The target is nitrogen utilization protein B from an unclassified Candidatus Pelagibacter.

Target sequence: MYEQIRLIIVQKIYEKITSSNKDIKFKKHPYIRYIKKIFYAYFEREIDLEKILKKHLDNTKINFNNIDLLLKIILKASIYELCYVKKTPSKVVIDEYLNVTARFYDTNQKKLVNAILDSVYKSQ

Starting nanobody, numbered sequentially along the chain: EVQLVESGGGLVQPGGSLRLSCTTSTSNFRFYTMGWYRQAPGKQRELVASIMGEGLTKYADSMKGRFTISRDNARNTVFLEMNNLTTEDTAVYYCNAERKRVYRPSYNYWGQGTQVTVSS

Computed backbone of the complex, before any changes:
């Protein structure tokens, strides 16, 4: 079985940020073109994604600088799909990224991701 | 409280290999980012490598691909495989366990350290 698309995207972005001078390689996947699209768009749009994230964090008690790297990646990648792609129903995107979050974090981080993405969705 | 027990240190000749292990006492091991740090005499403690519960890794640039971090979540154990050791790798190696929290400081625990000595 192929790995979940959003898990692959998040992991490759993390690898790119944390690895010095390494080419990022992608395994064969039926959705490889979509995975690469999101991966490269993340870096192209990162400043804008970060602005959106910070805007919606203002509705919480969480300081942007206190959010760890992987959680920021999950939030920014999901914001990209919600705001720029719009082919997948927003509720599916949110649910998929909540599943990714649950792979790495407990309920408290999952609740934060849900609150932010719901806020982004409702602003559409 | 999380207890960390390192093992596998010792004396080795240049070019040799060692495998460090660190076993933890927590039932929530999968949520901890495990790390290996080292401190040589007169130097600051530095990151060697870290690994998140799903296997995402980070390595310090100084390793140059000689070290491999891995974890066994079923055994609450993290490993550091060290190859092509040089005298520059002589240090006390410390196991670290960190768990990020949303509204509070991270849990952060350290082992007692294990000595690695590389001498010709």
């Amino acid at each position: 079985m192929y790995e979940q698309i959003r898990l692959i995207i998040v992991q490759k972005i993390y690898e790119k940020i944390t690895s010095s001078n390494k080419d990022i390689k992608f395994k064969k996947h039926p959705y490889i073109r979509y995975i690469k699209k999101i991966f490269y768009a993340y870096f192209e749009r990162e400043i804008d994604l970060e602005k959106i994230l910070k805007k919606h964090l203002d509705n919480t008690k969480i300081n942007f600088n206190n959010i760890d790297l992987l959680l920021k990646i999950i939030l920014k990648a999901s914001i990209y799909e919600l705001c720029y792609v719009k082919k997948t129903p927003s509720k599916v995107v949110i649910d998929e990224y909540l599943n990714v979050t649950a792979r790495f974090y407990d309920t408290n981080q999952k609740k934060l991701v849900n609150a932010i993405l719901d806020s982004v969705y409702k602003s559409q | 409280e999380v207890q960390l027990v390192e093992s596998g240190g010792g004396l080795v000749q240049p070019g040799g290999s060692l495998r460090l292990s660190c076993t933890t006492s927590t039932s929530n091991f999968r949520f901890y980012t495990m790390g290996w740090y080292r401190q040589a005499p007169g130097k600051q403690r530095e990151l060697v490598a870290s690994i998140m519960g799903e296997g995402l890794t980070k390595y310090a640039d100084s390793m140059k691909g000689r070290f491999t971090i891995s974890r066994d979540n079923a055994r609450n154990t993290v490993f550091l495989e060290m190859n092509n050791l040089t005298t520059e790798d002589t240090a006390v190696y410390y196991c670290n366990a960190e768990r990020k929290r949303v509204y509070r400081p991270s849990y952060n625990y350290w082992g007692q350290g294990t000595q690695v000595t590389v001498s010709s």

Every structure and binding outcome here is a prediction, and none has been measured.

The first design is L56T/K100T/V102M. In the starting nanobody, L56 in CDR2 rests against the target's Q11, Y14, L70 and F104. In CDR3, K100 lies against target D68 and makes a backbone hydrogen bond to Q109, while V102 meets target I62, N108 and Q109. Predicted affinity is much lower, with no reliable binding pose. Putting a small polar threonine into a largely hydrophobic patch at 56 may contribute.

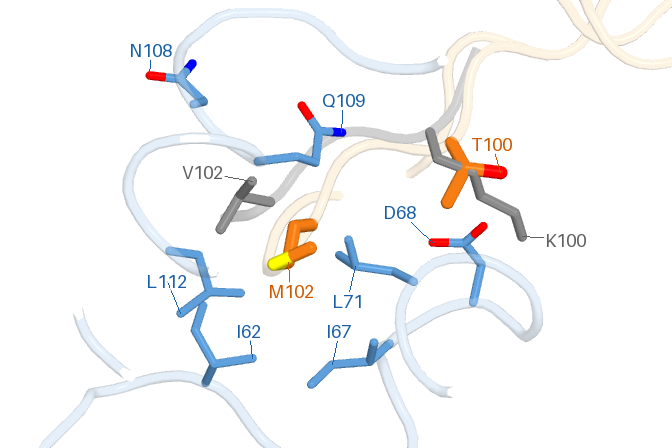
V102M and K100T overlaid on the earlier pose near target I62, D68 and Q109, with old side chains gray, new ones orange and target residues blue. Throughout, dashed lines are the polar contacts of just the one model drawn; the text follows the consensus of the predictions, so the two can differ.

Next comes F31L/T57Y/K58H. F31, in CDR1, sits against target Y105 and D106. In CDR2, T57 grazes target Y14 and T18, and K58 leans on T18. This design has lower predicted affinity. H58 adds a hydrogen bond to the T18 backbone, but L31 loses D106 and Y57 only brushes Y14. The new bond may not repay the lost coverage.

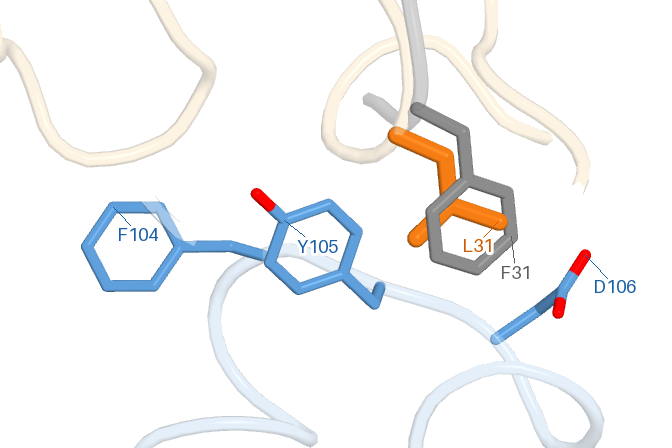
F31L beside target F104, Y105 and D106.

F31K/E54W/K58L changes two of the same positions along with CDR2's E54, which touches target R103 and F104 and forms a salt bridge with R103. Predicted affinity falls sharply, and no pose is dependable. Tryptophan cannot keep the salt bridge and lysine removes the ring beside Y105, so either could be costly.

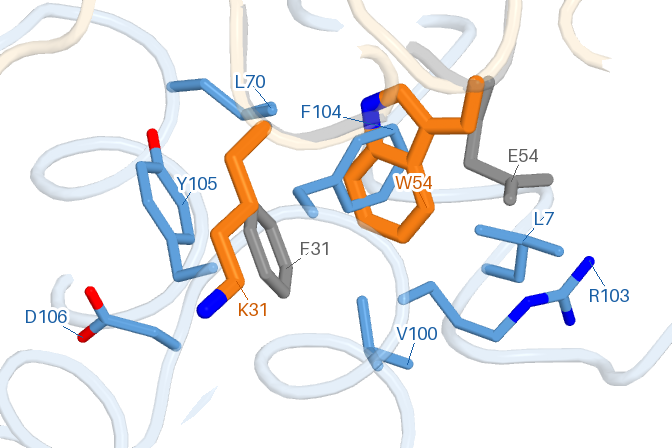
E54W and F31K overlaid on the earlier pose near target R103, F104, Y105 and D106.

F31W/V102M enlarges the binder residues facing target Y105 and D106 at one site and I62, N108 and Q109 at the other. The result is lower predicted affinity. W31 trades D106 for F104, and M102 trades N108 for L112. Both reach new hydrophobic partners, but the original side chains may fit more snugly.

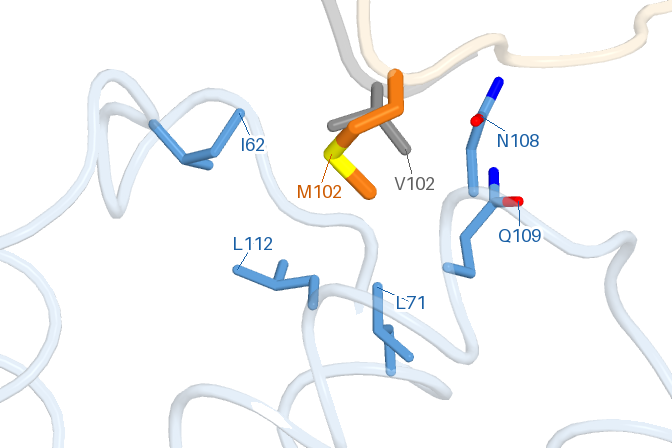
V102M near target I62, N108, Q109 and L112.

V102Q alters only the valine lying against target I62, N108 and Q109. Predicted affinity is far lower, and the binder has no trustworthy placement. This site probably prefers a compact nonpolar group, since glutamine is more flexible and its amide is costly to bury without hydrogen-bond partners.

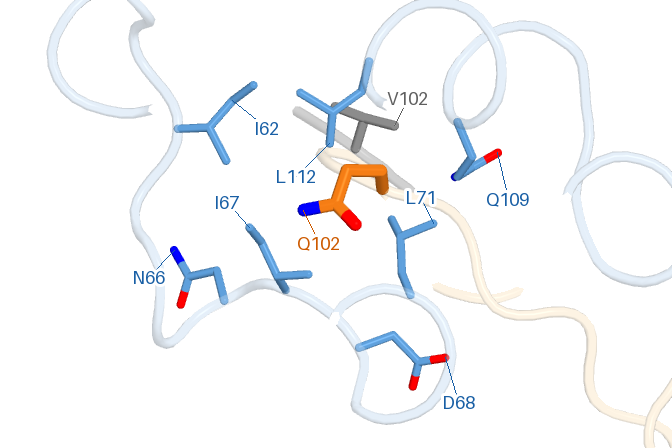
V102Q near target I62, D68 and Q109.

M52T/E54K replaces the CDR2 methionine touching target Y14 and L70, together with the glutamate paired with target R103. Predicted affinity drops steeply, leaving the pose uncertain. Threonine offers less hydrophobic surface, and lysine puts a positive charge near an arginine, both plausible penalties.

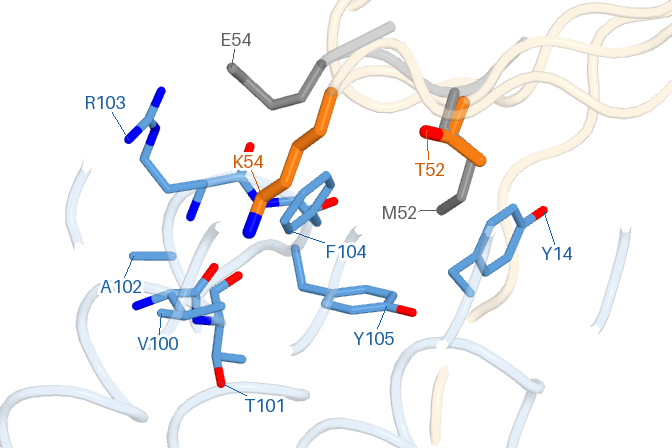
M52T and E54K overlaid on the earlier pose near target Y14, R103 and F104.

In F31M/K58N/K100H, the original residues contact target Y105 and D106, T18, and D68 and Q109, respectively. Predicted affinity is much lower. Without a credible pose, the loss cannot be traced to any one substitution.

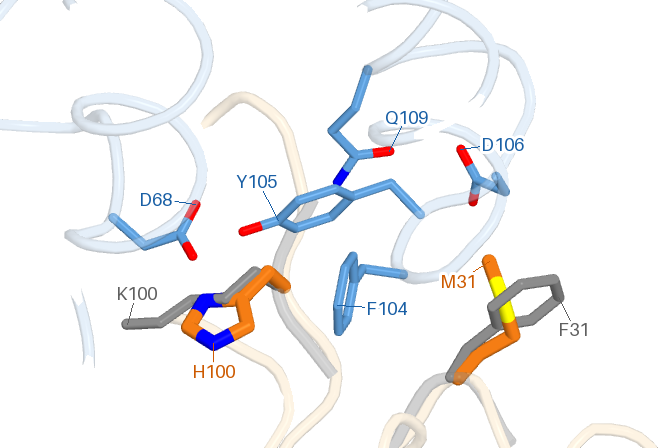
K100H and F31M overlaid on the earlier pose near target D68, Q109, Y105 and D106.

E54L/R101L/Y103L puts leucine in place of the salt-bridging glutamate and two CDR3 residues: R101, which skims target Q109, and Y103, which rests on target I62. Predicted affinity comes out far lower, with no settled pose. Leucine cannot pair with R103, and extra hydrophobic surface is unlikely to help unless the target buries it.

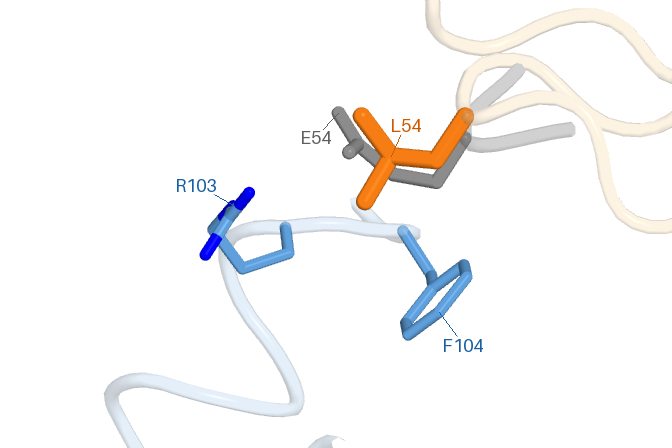
E54L beside target R103 and F104.

F31Y/R99T/R101K changes the ring beside target Y105, the CDR3 arginine that forms a salt bridge with target D106, and the arginine near target Q109. There is a large fall in predicted affinity, and the pose is unresolved. Two substitutions are conservative, which makes the lost charge at 99 a suspect, though it is not tested alone.

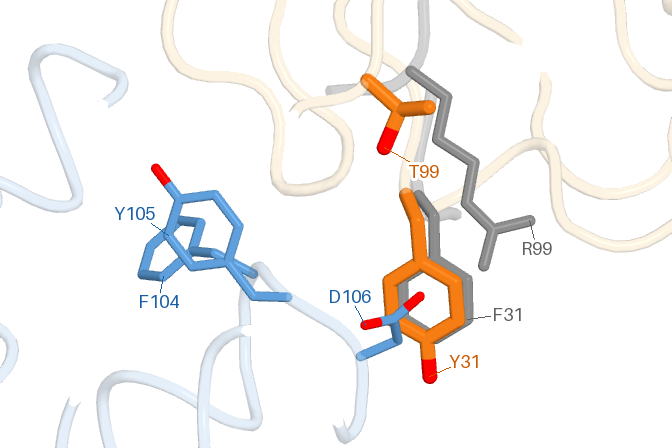
F31Y and R99T near target F104, Y105 and D106.

M52L/E54L/K100Q affects the contacts with target Y14 and L70, R103 and F104, and D68 and Q109. Predicted affinity is again much lower, without a convincing pose. The design removes two charges that face opposite charges on the target, which may matter.

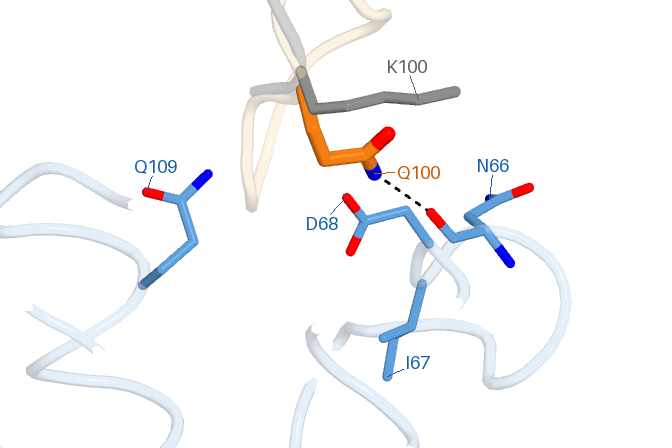
K100Q near target D68 and Q109.

L56F/R99L/V102F replaces the leucine against target Y14, L70 and F104, the arginine paired with target D106, and the valine by target I62. Predicted affinity is far lower, and no pose can be trusted. The two rings may crowd sites suited to smaller residues, while the salt bridge is no longer possible.

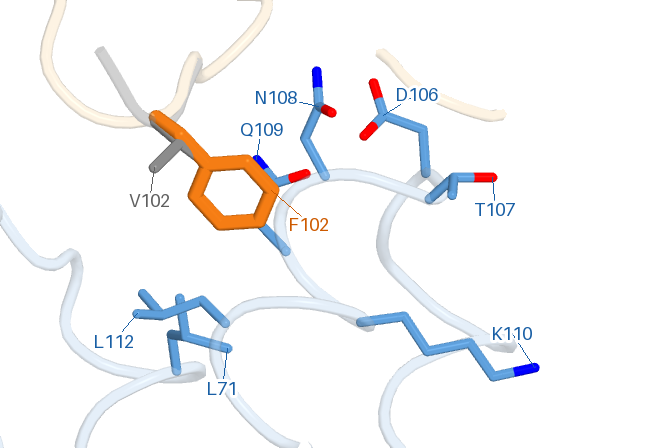
V102F overlaid on the earlier pose near target N108, Q109 and L112.

L56I swaps one isomer for another where the binder meets target Q11, Y14, L70 and F104. Predicted affinity plunges, and the pose becomes unreliable. Size and hydrophobicity hardly change, so shape is the likely cause: isoleucine branches closer to the backbone and may not sit as leucine does.

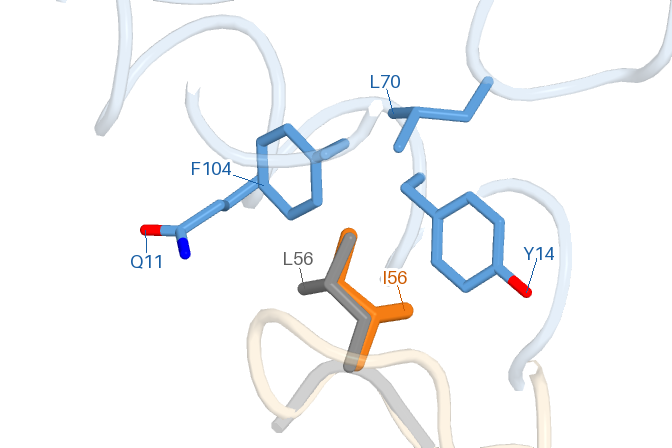
L56I overlaid on the earlier pose among target Q11, Y14, L70 and F104.

K100S shortens the lysine that lies along target D68 and bonds to Q109 through its backbone. Predicted affinity is higher, and this becomes the working design. Serine keeps the backbone bond and gives up the packing against D68. The contacts do not explain the gain, though a small side chain may let the loop settle more easily. Threonine, histidine and glutamine appeared here only alongside other changes, so their own effects are unknown.

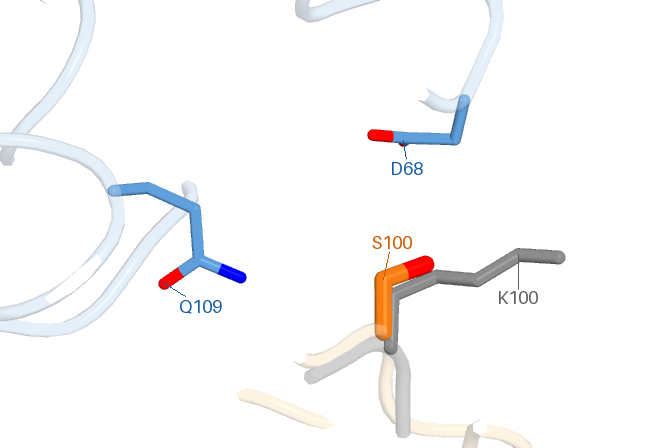
K100S beside target D68 and Q109.

On that background, E54R/Y59W/S100R changes the glutamate near target R103, a CDR2 tyrosine that just reaches target T18, and the new serine bonded to target Q109. Predicted affinity is much lower than for the working design, with no clear pose. R54 may repel R103, and R100 restores bulk where removing it helped.

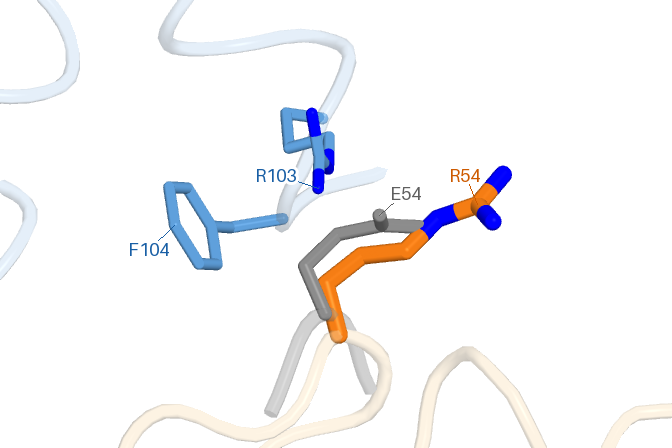
E54R beside target R103 and F104.

Y59F removes the hydroxyl from that tyrosine at the fringe of target T18. Predicted affinity is essentially unchanged, and the working design keeps Y59. Phenylalanine makes the same glancing contact, suggesting that the hydroxyl contributes little.

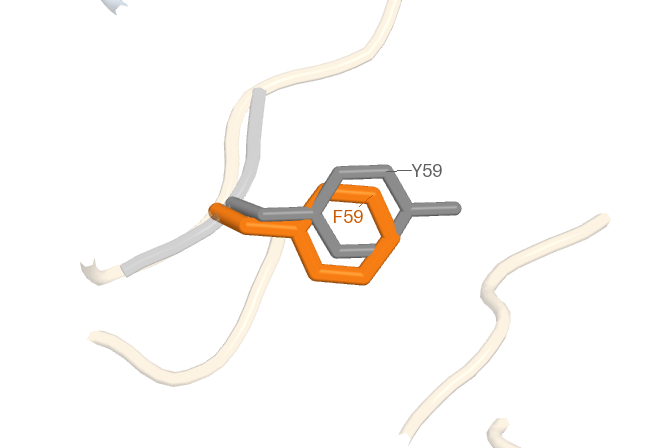
Y59F, with no target residue close enough to be drawn.

F31A/Y103I trims the ring against target Y105 and D106 and replaces the one against target I62. The design has far lower predicted affinity and no dependable pose. Alanine probably leaves Y105 poorly covered, although I103 may share the responsibility.

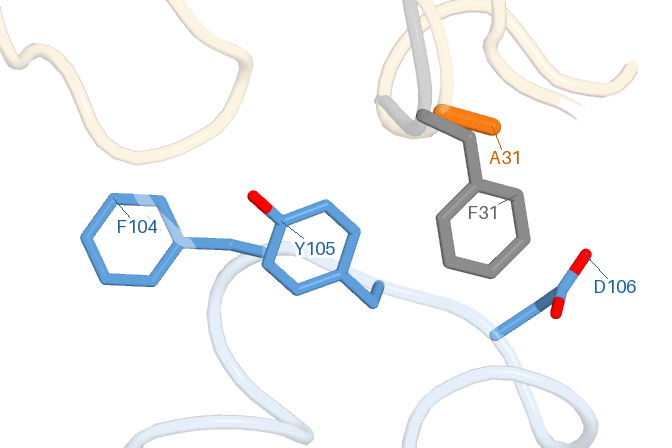
F31A overlaid on the earlier pose near target F104, Y105 and D106.

M52I/K58R makes two substitutions in CDR2. In the working design, M52 touches target L70 and F104, and K58 touches target T18. Predicted affinity rises, and both are carried forward. I52 reaches Y14 as well as L70 and F104, R58 stays against T18, and the binder's E54 loses its packing against R103 and F104. A stiffer hydrophobic side chain may fill the patch better, but the effects of the two substitutions cannot be separated.

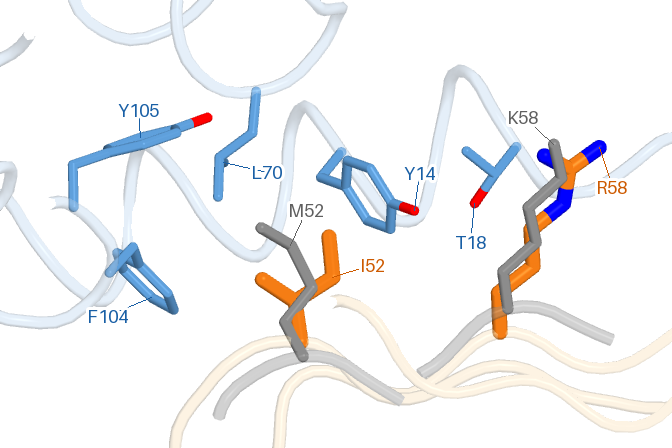
M52I and K58R near target Y14, T18, L70 and F104.

G55I/R101Q/Y103G starts from a CDR2 glycine with no lasting target contact, an arginine grazing target N66 and Q109, and the tyrosine on target I62. Predicted affinity is higher, making this the new working design. I55 now lies against target L7, while Q101 and G103 only brush Q109 and I62, respectively. The added hydrophobic contact is a plausible source of the gain, though the CDR3 changes could also contribute.

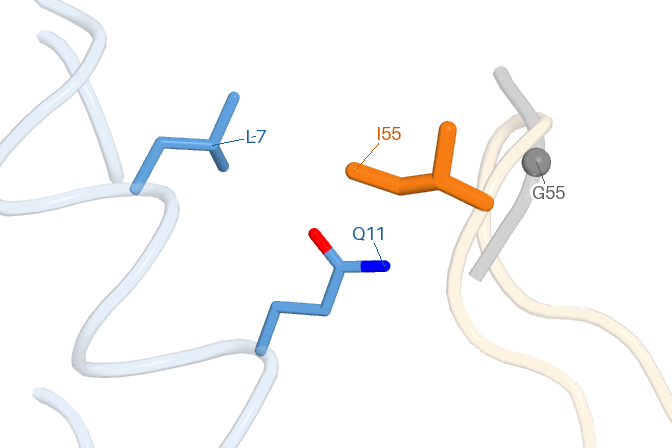
G55I near target L7 and Q11.

That design is the best overall, carrying M52I/G55I/K58R/K100S/R101Q/Y103G. Its predicted affinity is far higher than the starting nanobody's, and its interface is modelled with confidence.

Final sequence: EVQLVESGGGLVQPGGSLRLSCTTSTSNFRFYTMGWYRQAPGKQRELVASIIGEILTRYADSMKGRFTISRDNARNTVFLEMNNLTTEDTAVYYCNAERSQVGRPSYNYWGQGTQVTVSS

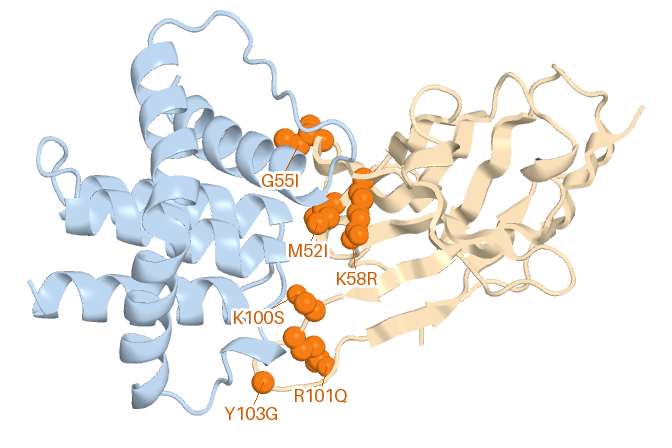
The final complex, with the target pale blue, the binder pale orange and side chains that differ from the start shown as orange spheres.

For this target, the predictions favor branched hydrophobic residues in CDR2. The binder's I52 and L56 cover target Y14, L70 and F104, I55 extends that surface to L7, and R58 rests against T18. Shape appears critical at 56, where even isoleucine is poorly tolerated. In CDR1, they favor phenylalanine at 31 against target Y105 and D106, although every alternative came with other changes.

In CDR3, they favor arginine at 99 to pair with target D106, a compact valine at 102 against target I62, N108 and Q109, and a small serine at 100. In the final model, that serine hydrogen bonds to target D68 and Q109 and keeps its backbone bond to Q109. The binder's positions 59, 101 and 103 look more forgiving.

The predictions argue against glutamine at 102 and, less directly, against larger residues there or losing the charge at 99. Replacing E54 also calls for caution: it is not among the final design's main contacts, yet every design that changed it, always with other substitutions, has much lower predicted affinity.